Student: The target is a cyclophilin-like domain-containing protein.

Target sequence: MKLYINDTLVPVIWEDNASTRSLMEDVSEGDMVISMSRYGGNEQVGSLRKQYRSNDKQMTTHNGDIVLYNSNNLVVFYGSNSWAYTKLGKIDLPEQEVTDLLSNEDVIITIKK

Starting antibody Fv: VH: QVQLQESGPGLVKPSETLSLTCTVSGFSVSGDSWHWVRQAPGKGLEWLGVIFPFGYTKYNTPFTSRLTISVDTSKNQFSLKLSSVTAADTAVYYCARDYGNGLDHWGQGTLVTVSS VL: EIVLTQSPDFQSVTPKEKVTITCRASQSVHYLLHWYQQKPDQSPKLLIKHASELESGIPSRFSGSGSGTDFTLTINSLEAEDAATYYCQQNLRIRFTFGQGTKLEIK

Predicted structure:
């Protein structure tokens, strides 16, 4: 799966779990576009089209983490939070580059095959 | 069955604060986004704002200084406060749920009249 | 701000006819456009989500199409109960916006 923040392709190390497999099935049928909103200076959050399989675990997130919240929200971090999430992957960029991509405006995330 | 129900005073004096509560049944307020939308008599729908998961809010630009949306998870409610109201704030106020697929559940609406 | 412009503002219609309503966005919203029906003295009701997906419980005579900037709501065989005002709405960018509405009345 390829992840774009606005028009920028970013490298992601994806988890291999039921959630990411379900996402890959959907993006194989068409691109997924998620309207994101900044929250708390730490994260971008956007609603997904449906509930995805999840296995939430209490965790502390870090810059670049990509998680599923409440089965239907995509969350991408440029800070940290502690809550129950399902990890989907991590952006494989230096922390400052992740912060520059995510902290300056509400972004559009596109996920492609 | 999911139900949303607005409650609050139907009459508010100019310069005062309009305060409404939406009571949610059939779902938890946690994890979804919750909206307020209003409709002035004979006019179209106007989006006011949203409270997202984690409790953060976004407001329509004209309301940024006057509007507060909050959630009370213990009562399964969310609320609207609109300060310094004028006659232009007379409208039917709706609460609505956002599950990522548009506003799929709406309250019945409550008319709030701003008048002396 | 993304402006949604509906056409027409008003249409007088006959039962059994096919009716189309358009919504044009001032910039691309991809598929993040939704349609609502509001009958007199009632709350709005979600009809079509994500441009073309029919909401559960909505009659199959309703359909939606389009992507990007140009969207259409179609009623394939109008029923008298479809007399209502129809709104499009985008949720790509804050501030979320509605079209100005299209009122359908029965002749």
């Amino acid at each position: 799966m390829k992840l774009y923040i606005n028009d920028t392709l970013v490298p992601v190390i994806w988890e291999d779990n039921a959630s990411t497999r379900s996402l890959m099935e959907d993006v194989s049928e068409g691109d997924m576009v998620i309207s994101m909103s900044r929250y708390g200076g730490n994260e971008q959050v956007g609603s997904l089209r449906k509930q995805y399989r999840s296995n939430d675990k209490q965790m502390t997130t870090h810059n670049g983490d990509i998680v599923l919240y409440n089965s239907n929200n995509l969350v991408v971090f440029y800070g940290s939070n502690s809550w129950a999430y399902t990890k989907l992957g991590k952006i494989d960029l230096p922390e400052q580059e992740v912060t520059d991509l995510l902290s300056n405006e509400d972004v559009i995330i596109t996920i492609k095959k | 069955q999911v139900q949303l129900q607005e409650s609050g005073p139907g009459l508010v004096k100019p310069s005062e604060t309009l305060s409404l509560t939406c009571t949610v049944s059939g779902f938890s307020v946690s994890g979804d986004s919750w909206h307020w939308v209003r409709q002035a008599p004979g006019k179209g729908l106007e989006w006011l704002g949203v409270i997202f998961p984690f409790g953060y809010t976004k407001y329509n630009t004209p309301f940024t200084s006057r509007l507060t949306i909050s959630v009370d998870t213990s009562k399964n409610q969310f609320s609207l406060k609109l300060s310094s109201v004028t006659a232009a704030d007379t409208a039917v106020y709706y609460c609505a749920r956002d599950y990522g697929n548009g506003l799929d559940h709406w309250g019945q609406g409550t008319l709030v009249t701003v008048s002396s | 701000e993304i402006v949604l412009t509906q056409s027409p503002d008003f249409q007088s219609v006959t039962p059994k006819e096919k009716v189309t309503i358009t919504c044009r966005a001032s910039q691309s919203v991809h598929y993040l456009l939704h349609w609502y029906q509001q009958k007199p003295d009632q709350s709005p009701k979600l009809l079509i989500k994500h441009a073309s997906e029919l909401e559960s419980g909505i009659p199959s005579r309703f359909s939606g199409s389009g992507s990007g900037t140009d969207f259409t709501l179609t009623i394939n065989s109008l029923e008298a109960e479809d007399a209502a005002t129809y709104y499009c709405q985008q949720n790509l960018r804050i501030r979320f916006t509605f079209g100005q509405g299209t009122k359908l009345e029965i002749k």

Tutor: Every structure and outcome here is a prediction drawn from a modelled interface, with nothing measured.

Student: Numbering each chain sequentially, what does light-chain p.Ile94Lys do?

Tutor: It ranks lower than the start, which remains the baseline. A branched hydrocarbon in CDR-L3 becomes a long, positively charged side chain. Neither design has a reliable placement on the target, so contacts cannot explain the result.

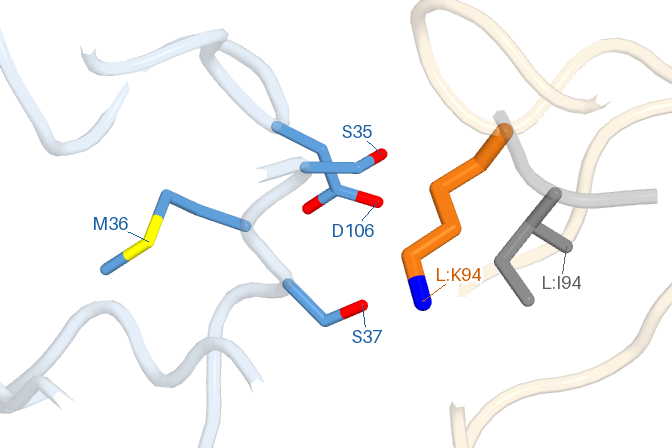
Light-chain p.Ile94Lys, with the old side chain gray, the new one orange, and target Ser35, Met36, Ser37 and Asp106 blue. Throughout, dashed lines are the polar contacts of just the one model drawn; only those that persist from model to model count as bonds in the text.

Student: What about heavy-chain p.Asp32Arg / light-chain p.Arg93Tyr?

Tutor: Predicted affinity falls. The pair reverses a charge in CDR-H1 and trades a positive charge for an aromatic ring in CDR-L3. With the binding mode uncertain, neither change can be singled out.

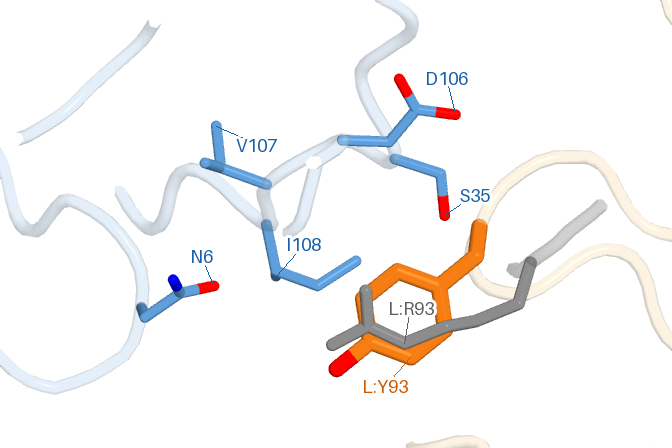
Light-chain p.Arg93Tyr with target Ser35, Asp106 and Ile108.

Student: And heavy-chain p.Pro53Phe?

Tutor: It is computed to be unfavorable. Proline restricts the backbone, so a bulky phenylalanine might alter the shape of CDR-H2, but there is no dependable pose to check that against.

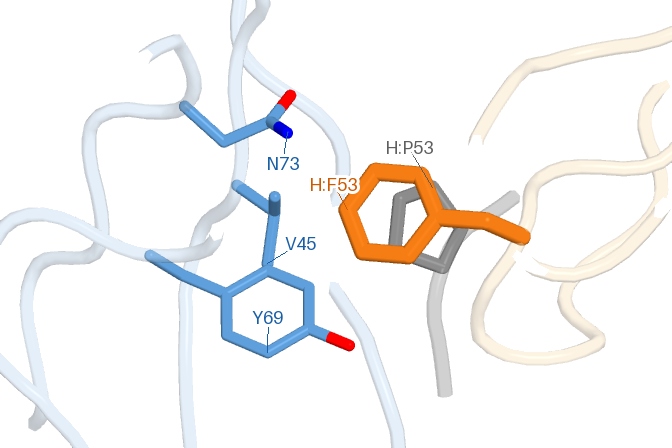
Heavy-chain p.Pro53Phe with target Val45, Tyr69 and Asn73.

Student: How does heavy-chain p.Tyr56Gly fare?

Tutor: This variant ranks lower. Glycine removes an aromatic side chain from CDR-H2 and frees the backbone. Either could matter, though the models do not settle where the antibody sits.

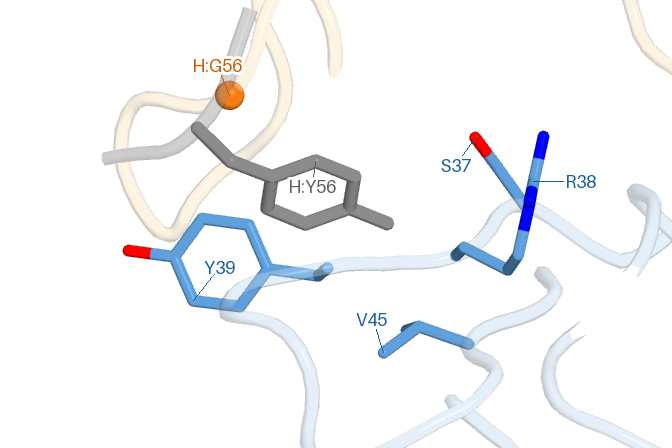
Heavy-chain p.Tyr56Gly with target Ser37, Arg38, Tyr39 and Val45.

Student: What happens with heavy-chain p.Phe52Val/p.Lys58Arg?

Tutor: Predicted affinity falls, and the start is still the baseline. One CDR-H2 change shrinks a hydrophobic side chain, while the other keeps a positive charge but reshapes it. The pose is too uncertain to assign a cause.

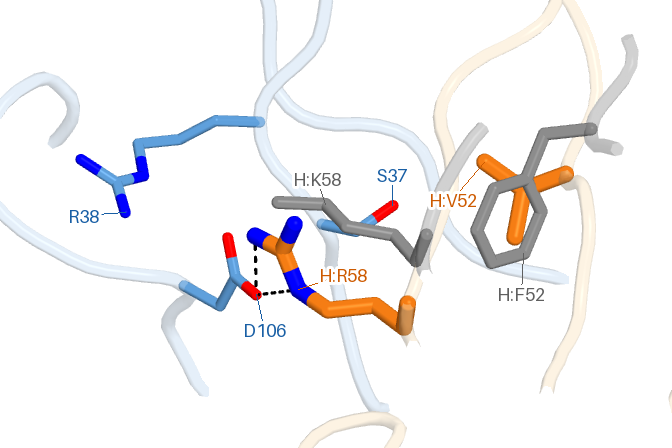
Heavy-chain p.Phe52Val/p.Lys58Arg with target Ser37, Arg38 and Asp106.

Student: And heavy-chain p.Gly100Leu?

Tutor: The modelled interface improves greatly, and this becomes the baseline. With glycine in this CDR-H3 position, the antibody has no well-defined placement. With leucine it has one, and the new side chain rests against target Arg49, Lys50 and Asn72. These residues are polar, but arginine and lysine have long hydrocarbon stems that a leucine can cover. That packing, perhaps with a less flexible loop, probably anchors the antibody.

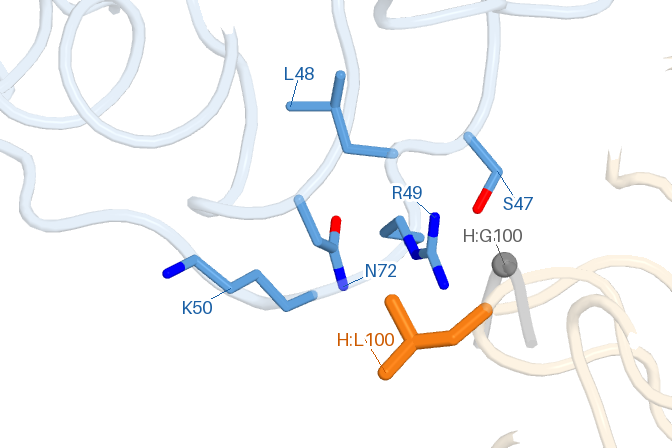
Heavy-chain p.Gly100Leu with target Arg49, Lys50 and Asn72.

Student: What does light-chain p.His30Tyr do?

Tutor: Predicted affinity rises, and the change is carried forward. In CDR-L1, histidine lies against target Val33, whereas tyrosine reaches both Val33 and Ile108. The larger ring seems better suited to spanning these two hydrophobic strand residues.

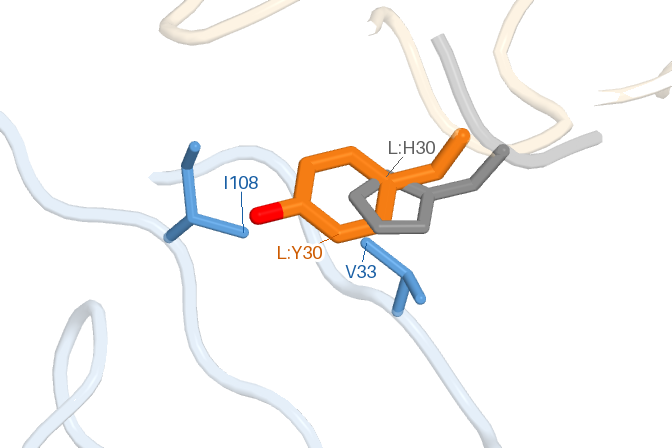
Light-chain p.His30Tyr with target Val33 and Ile108.

Student: How about heavy-chain p.Phe52Asn?

Tutor: It ranks far lower, so phenylalanine stays. The CDR-H2 ring only grazes target Ser37, yet with the small, polar asparagine the complex loses its reliable pose. So faint a contact does not explain so large a drop. The ring may instead support the surrounding loop.

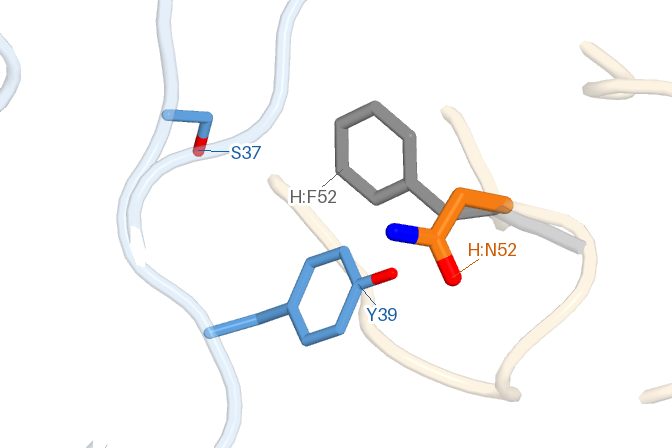
Heavy-chain p.Phe52Asn laid onto the earlier design's pose, with target Ser37 and Tyr39.

Student: And heavy-chain p.Tyr99Phe?

Tutor: Predicted affinity is essentially unchanged, and the baseline keeps tyrosine. This CDR-H3 tyrosine brushes target Gln51 and Asn72, while phenylalanine sits more fully against Gln51. The hydroxyl appears to make little net difference in this setting.

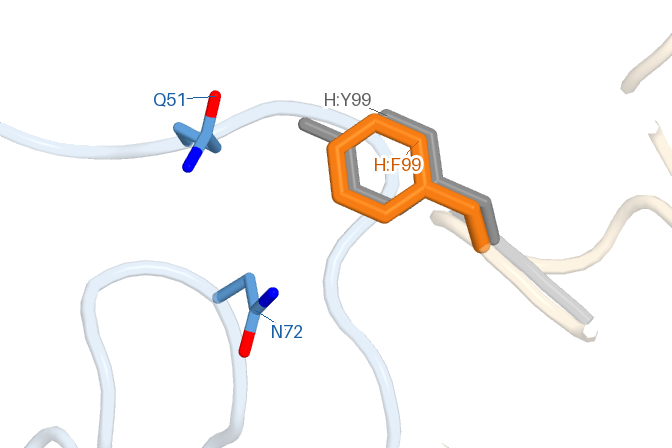
Heavy-chain p.Tyr99Phe with target Gln51 and Asn72.

Student: What comes of heavy-chain p.Phe54Glu?

Tutor: The modelled interface deteriorates sharply, and the change is dropped. Phenylalanine in CDR-H2 nestles against target Tyr39, Tyr69 and Trp83, whereas the glutamate variant cannot be placed with confidence. That aromatic cluster suits a flat, nonpolar partner. Glutamate probably forfeits the packing and brings a charge that is costly to bury.

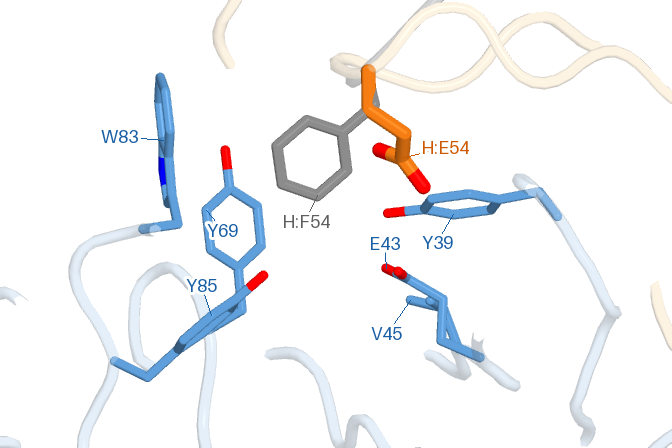
Heavy-chain p.Phe54Glu laid onto the earlier design's pose, with target Tyr39, Tyr69 and Trp83.

Student: What about light-chain p.Asn91Pro?

Tutor: It is computed to be strongly unfavorable, so asparagine remains. In the baseline, this CDR-L3 residue makes a backbone hydrogen bond to target Ser35. Proline hardly reaches that serine, and the backbone bond from light-chain Ile94 to it disappears too. Proline's ring likely forces the loop out of the shape that both bonds need.

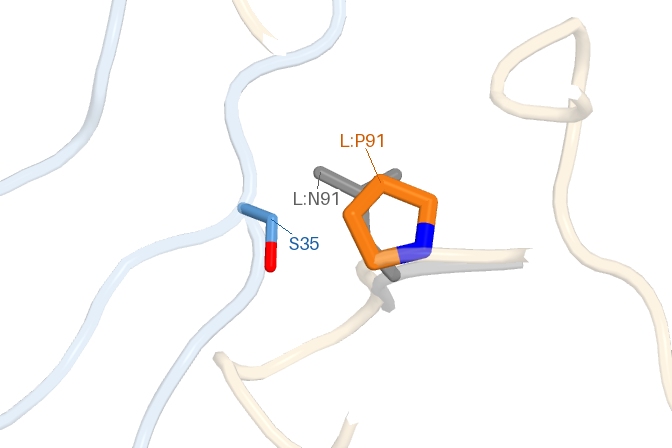
Light-chain p.Asn91Pro with target Ser35.

Student: How does heavy-chain p.Asp98Glu / light-chain p.Ile94Lys fare?

Tutor: The pair ranks higher, and both changes enter the baseline. In CDR-H3, aspartate has no consistent target contact, while the longer glutamate just reaches target Ser47. In CDR-L3, lysine keeps isoleucine's backbone hydrogen bond to target Ser35 and its packing against Ser35 and Ser37, but gives up Met36. Heavy-chain Phe52 also settles against target Ser37.

These small shifts do not clearly explain the gain. The lysine change alone ranks lower in the starting design, but that is a different background, so neither change can take the credit here.

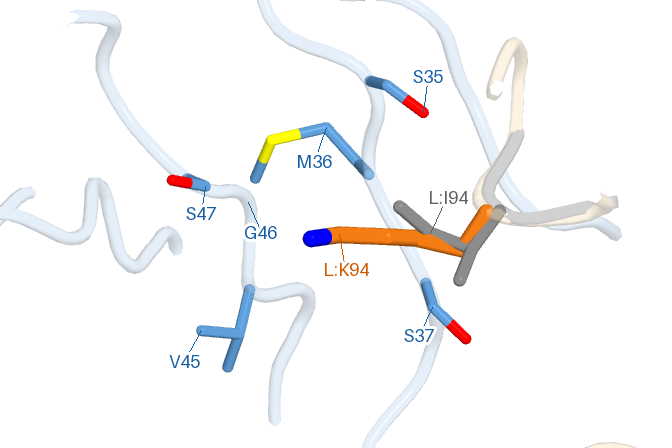
Light-chain p.Ile94Lys with target Ser35, Met36 and Ser37.

Student: And heavy-chain p.Phe54Met / light-chain p.Lys94Leu?

Tutor: Predicted affinity falls steeply, and neither is kept. Methionine makes a backbone hydrogen bond to target Tyr39 but lacks phenylalanine's packing in the aromatic cluster. Leucine retains the backbone bond to target Ser35 and the contact with Ser37, while losing the packing against Ser35.

Heavy-chain Phe52, Pro53 and Tyr56 also lose their packing against target Ser37, Tyr69 and Gly40, respectively, although light-chain Arg93 gains a hydrogen bond to target Asn6. The pattern suggests that CDR-H2 loosens, but the two changes cannot be separated.

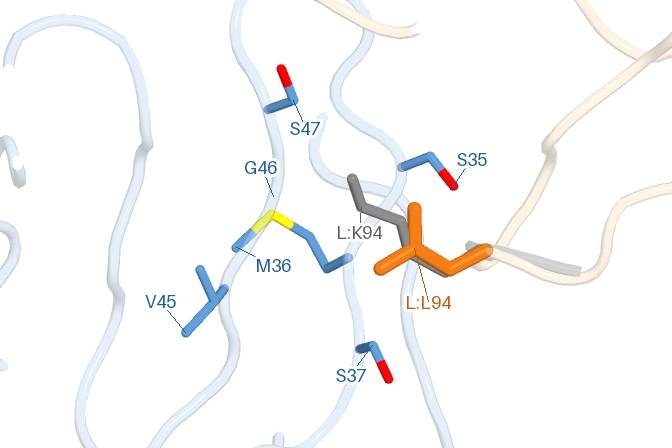
Light-chain p.Lys94Leu with target Ser35, Met36 and Ser37.

Student: What does heavy-chain p.Phe52Asn do on this baseline?

Tutor: The modelled interface deteriorates, so the baseline stands. Phenylalanine now lies against target Ser37 and Tyr39, whereas asparagine makes no lasting contact. Heavy-chain Pro53 loses its packing with target Tyr69, heavy-chain Phe54 with target Trp83, and light-chain Lys94 with target Ser35. A new hydrogen bond from light-chain Arg93 to target Asn6 evidently does not compensate. The penalty is smaller than before, but again fits a ring that helps position its neighbors.

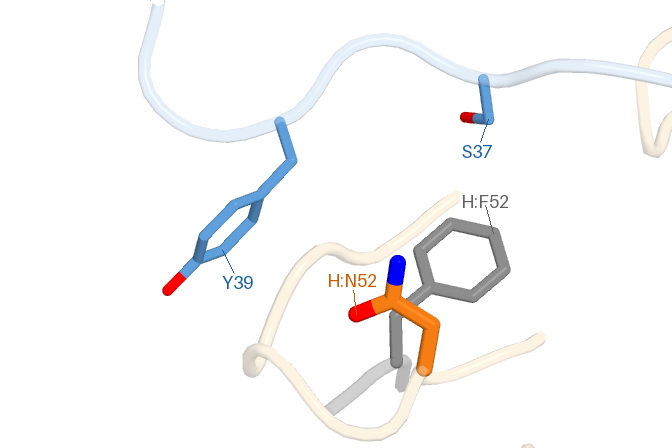
Heavy-chain p.Phe52Asn with target Ser37 and Tyr39.

Student: How about light-chain p.Arg93Gln?

Tutor: It ranks lower, and arginine stays. Both residues make a backbone hydrogen bond to target Ser35 and a hydrogen bond to the backbone of target Asp106. Only arginine adds a salt bridge with target Glu105 and packing against Asp106 and Ile108, so its charge and length probably both count. Farther away, heavy-chain Gly31 loses its backbone bond to target Asn70, and heavy-chain Phe52 and Pro53 lose their packing against target Tyr39 and Tyr69, respectively.

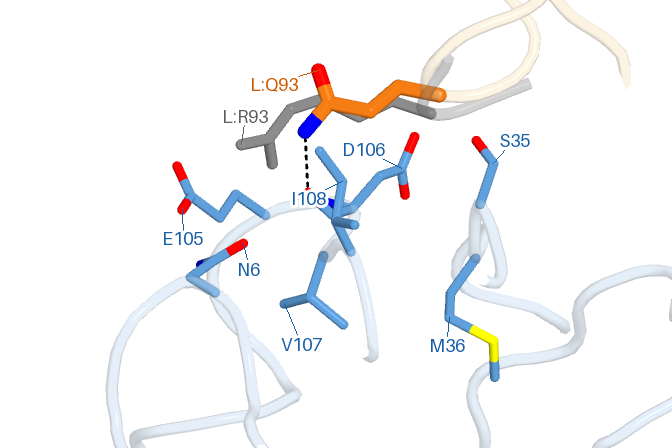
Light-chain p.Arg93Gln with target Ser35, Glu105, Asp106 and Ile108.

Student: Which design ranks highest overall?

Tutor: The one carrying heavy-chain p.Asp98Glu/p.Gly100Leu and light-chain p.His30Tyr/p.Ile94Lys. It ranks far higher than the start, and its interface is predicted with confidence.

Its sequence: VH: QVQLQESGPGLVKPSETLSLTCTVSGFSVSGDSWHWVRQAPGKGLEWLGVIFPFGYTKYNTPFTSRLTISVDTSKNQFSLKLSSVTAADTAVYYCAREYLNGLDHWGQGTLVTVSS VL: EIVLTQSPDFQSVTPKEKVTITCRASQSVYYLLHWYQQKPDQSPKLLIKHASELESGIPSRFSGSGSGTDFTLTINSLEAEDAATYYCQQNLRKRFTFGQGTKLEIK

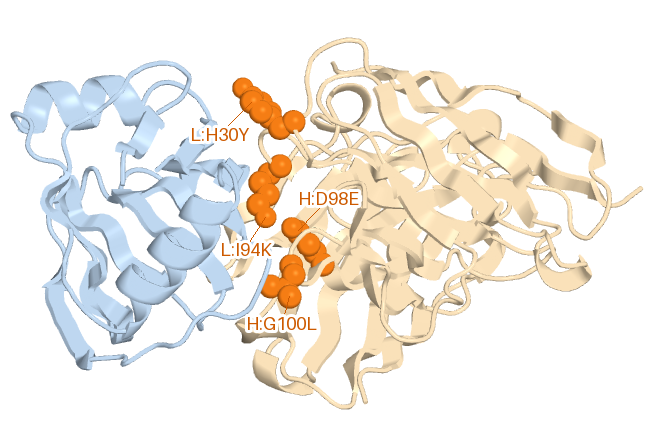
The whole final complex, with the target pale blue, the binder pale orange, and side chains that differ from the start as orange spheres.

Student: What does this target want from a binder?

Tutor: The predictions favor nonpolar packing at several patches. Heavy-chain Leu100, the clearest single gain, covers target Arg49, Lys50 and Asn72. Heavy-chain Phe54 offers an aromatic ring to target Tyr39, Tyr69 and Trp83, flanked in its own loop by Phe52, Pro53 and Tyr56. Light-chain Tyr30 spans target Val33 and Ile108.

They also favor a CDR-L3 shape that lets light-chain Asn91, Arg93 and Lys94 make backbone hydrogen bonds to target Ser35. Complementary charges surround these contacts: light-chain Arg93 pairs with target Glu105, heavy-chain Lys58 with target Asp106, and light-chain Glu53 with target Arg49, though only the first is probed by a single change.

Heavy-chain position 99 appears to tolerate either tyrosine or phenylalanine. The predictions argue against glycine at heavy-chain 56 or 100, replacing the rings at heavy-chain 52 to 54, proline at light-chain 91, and removing the long, positive side chain at light-chain 93.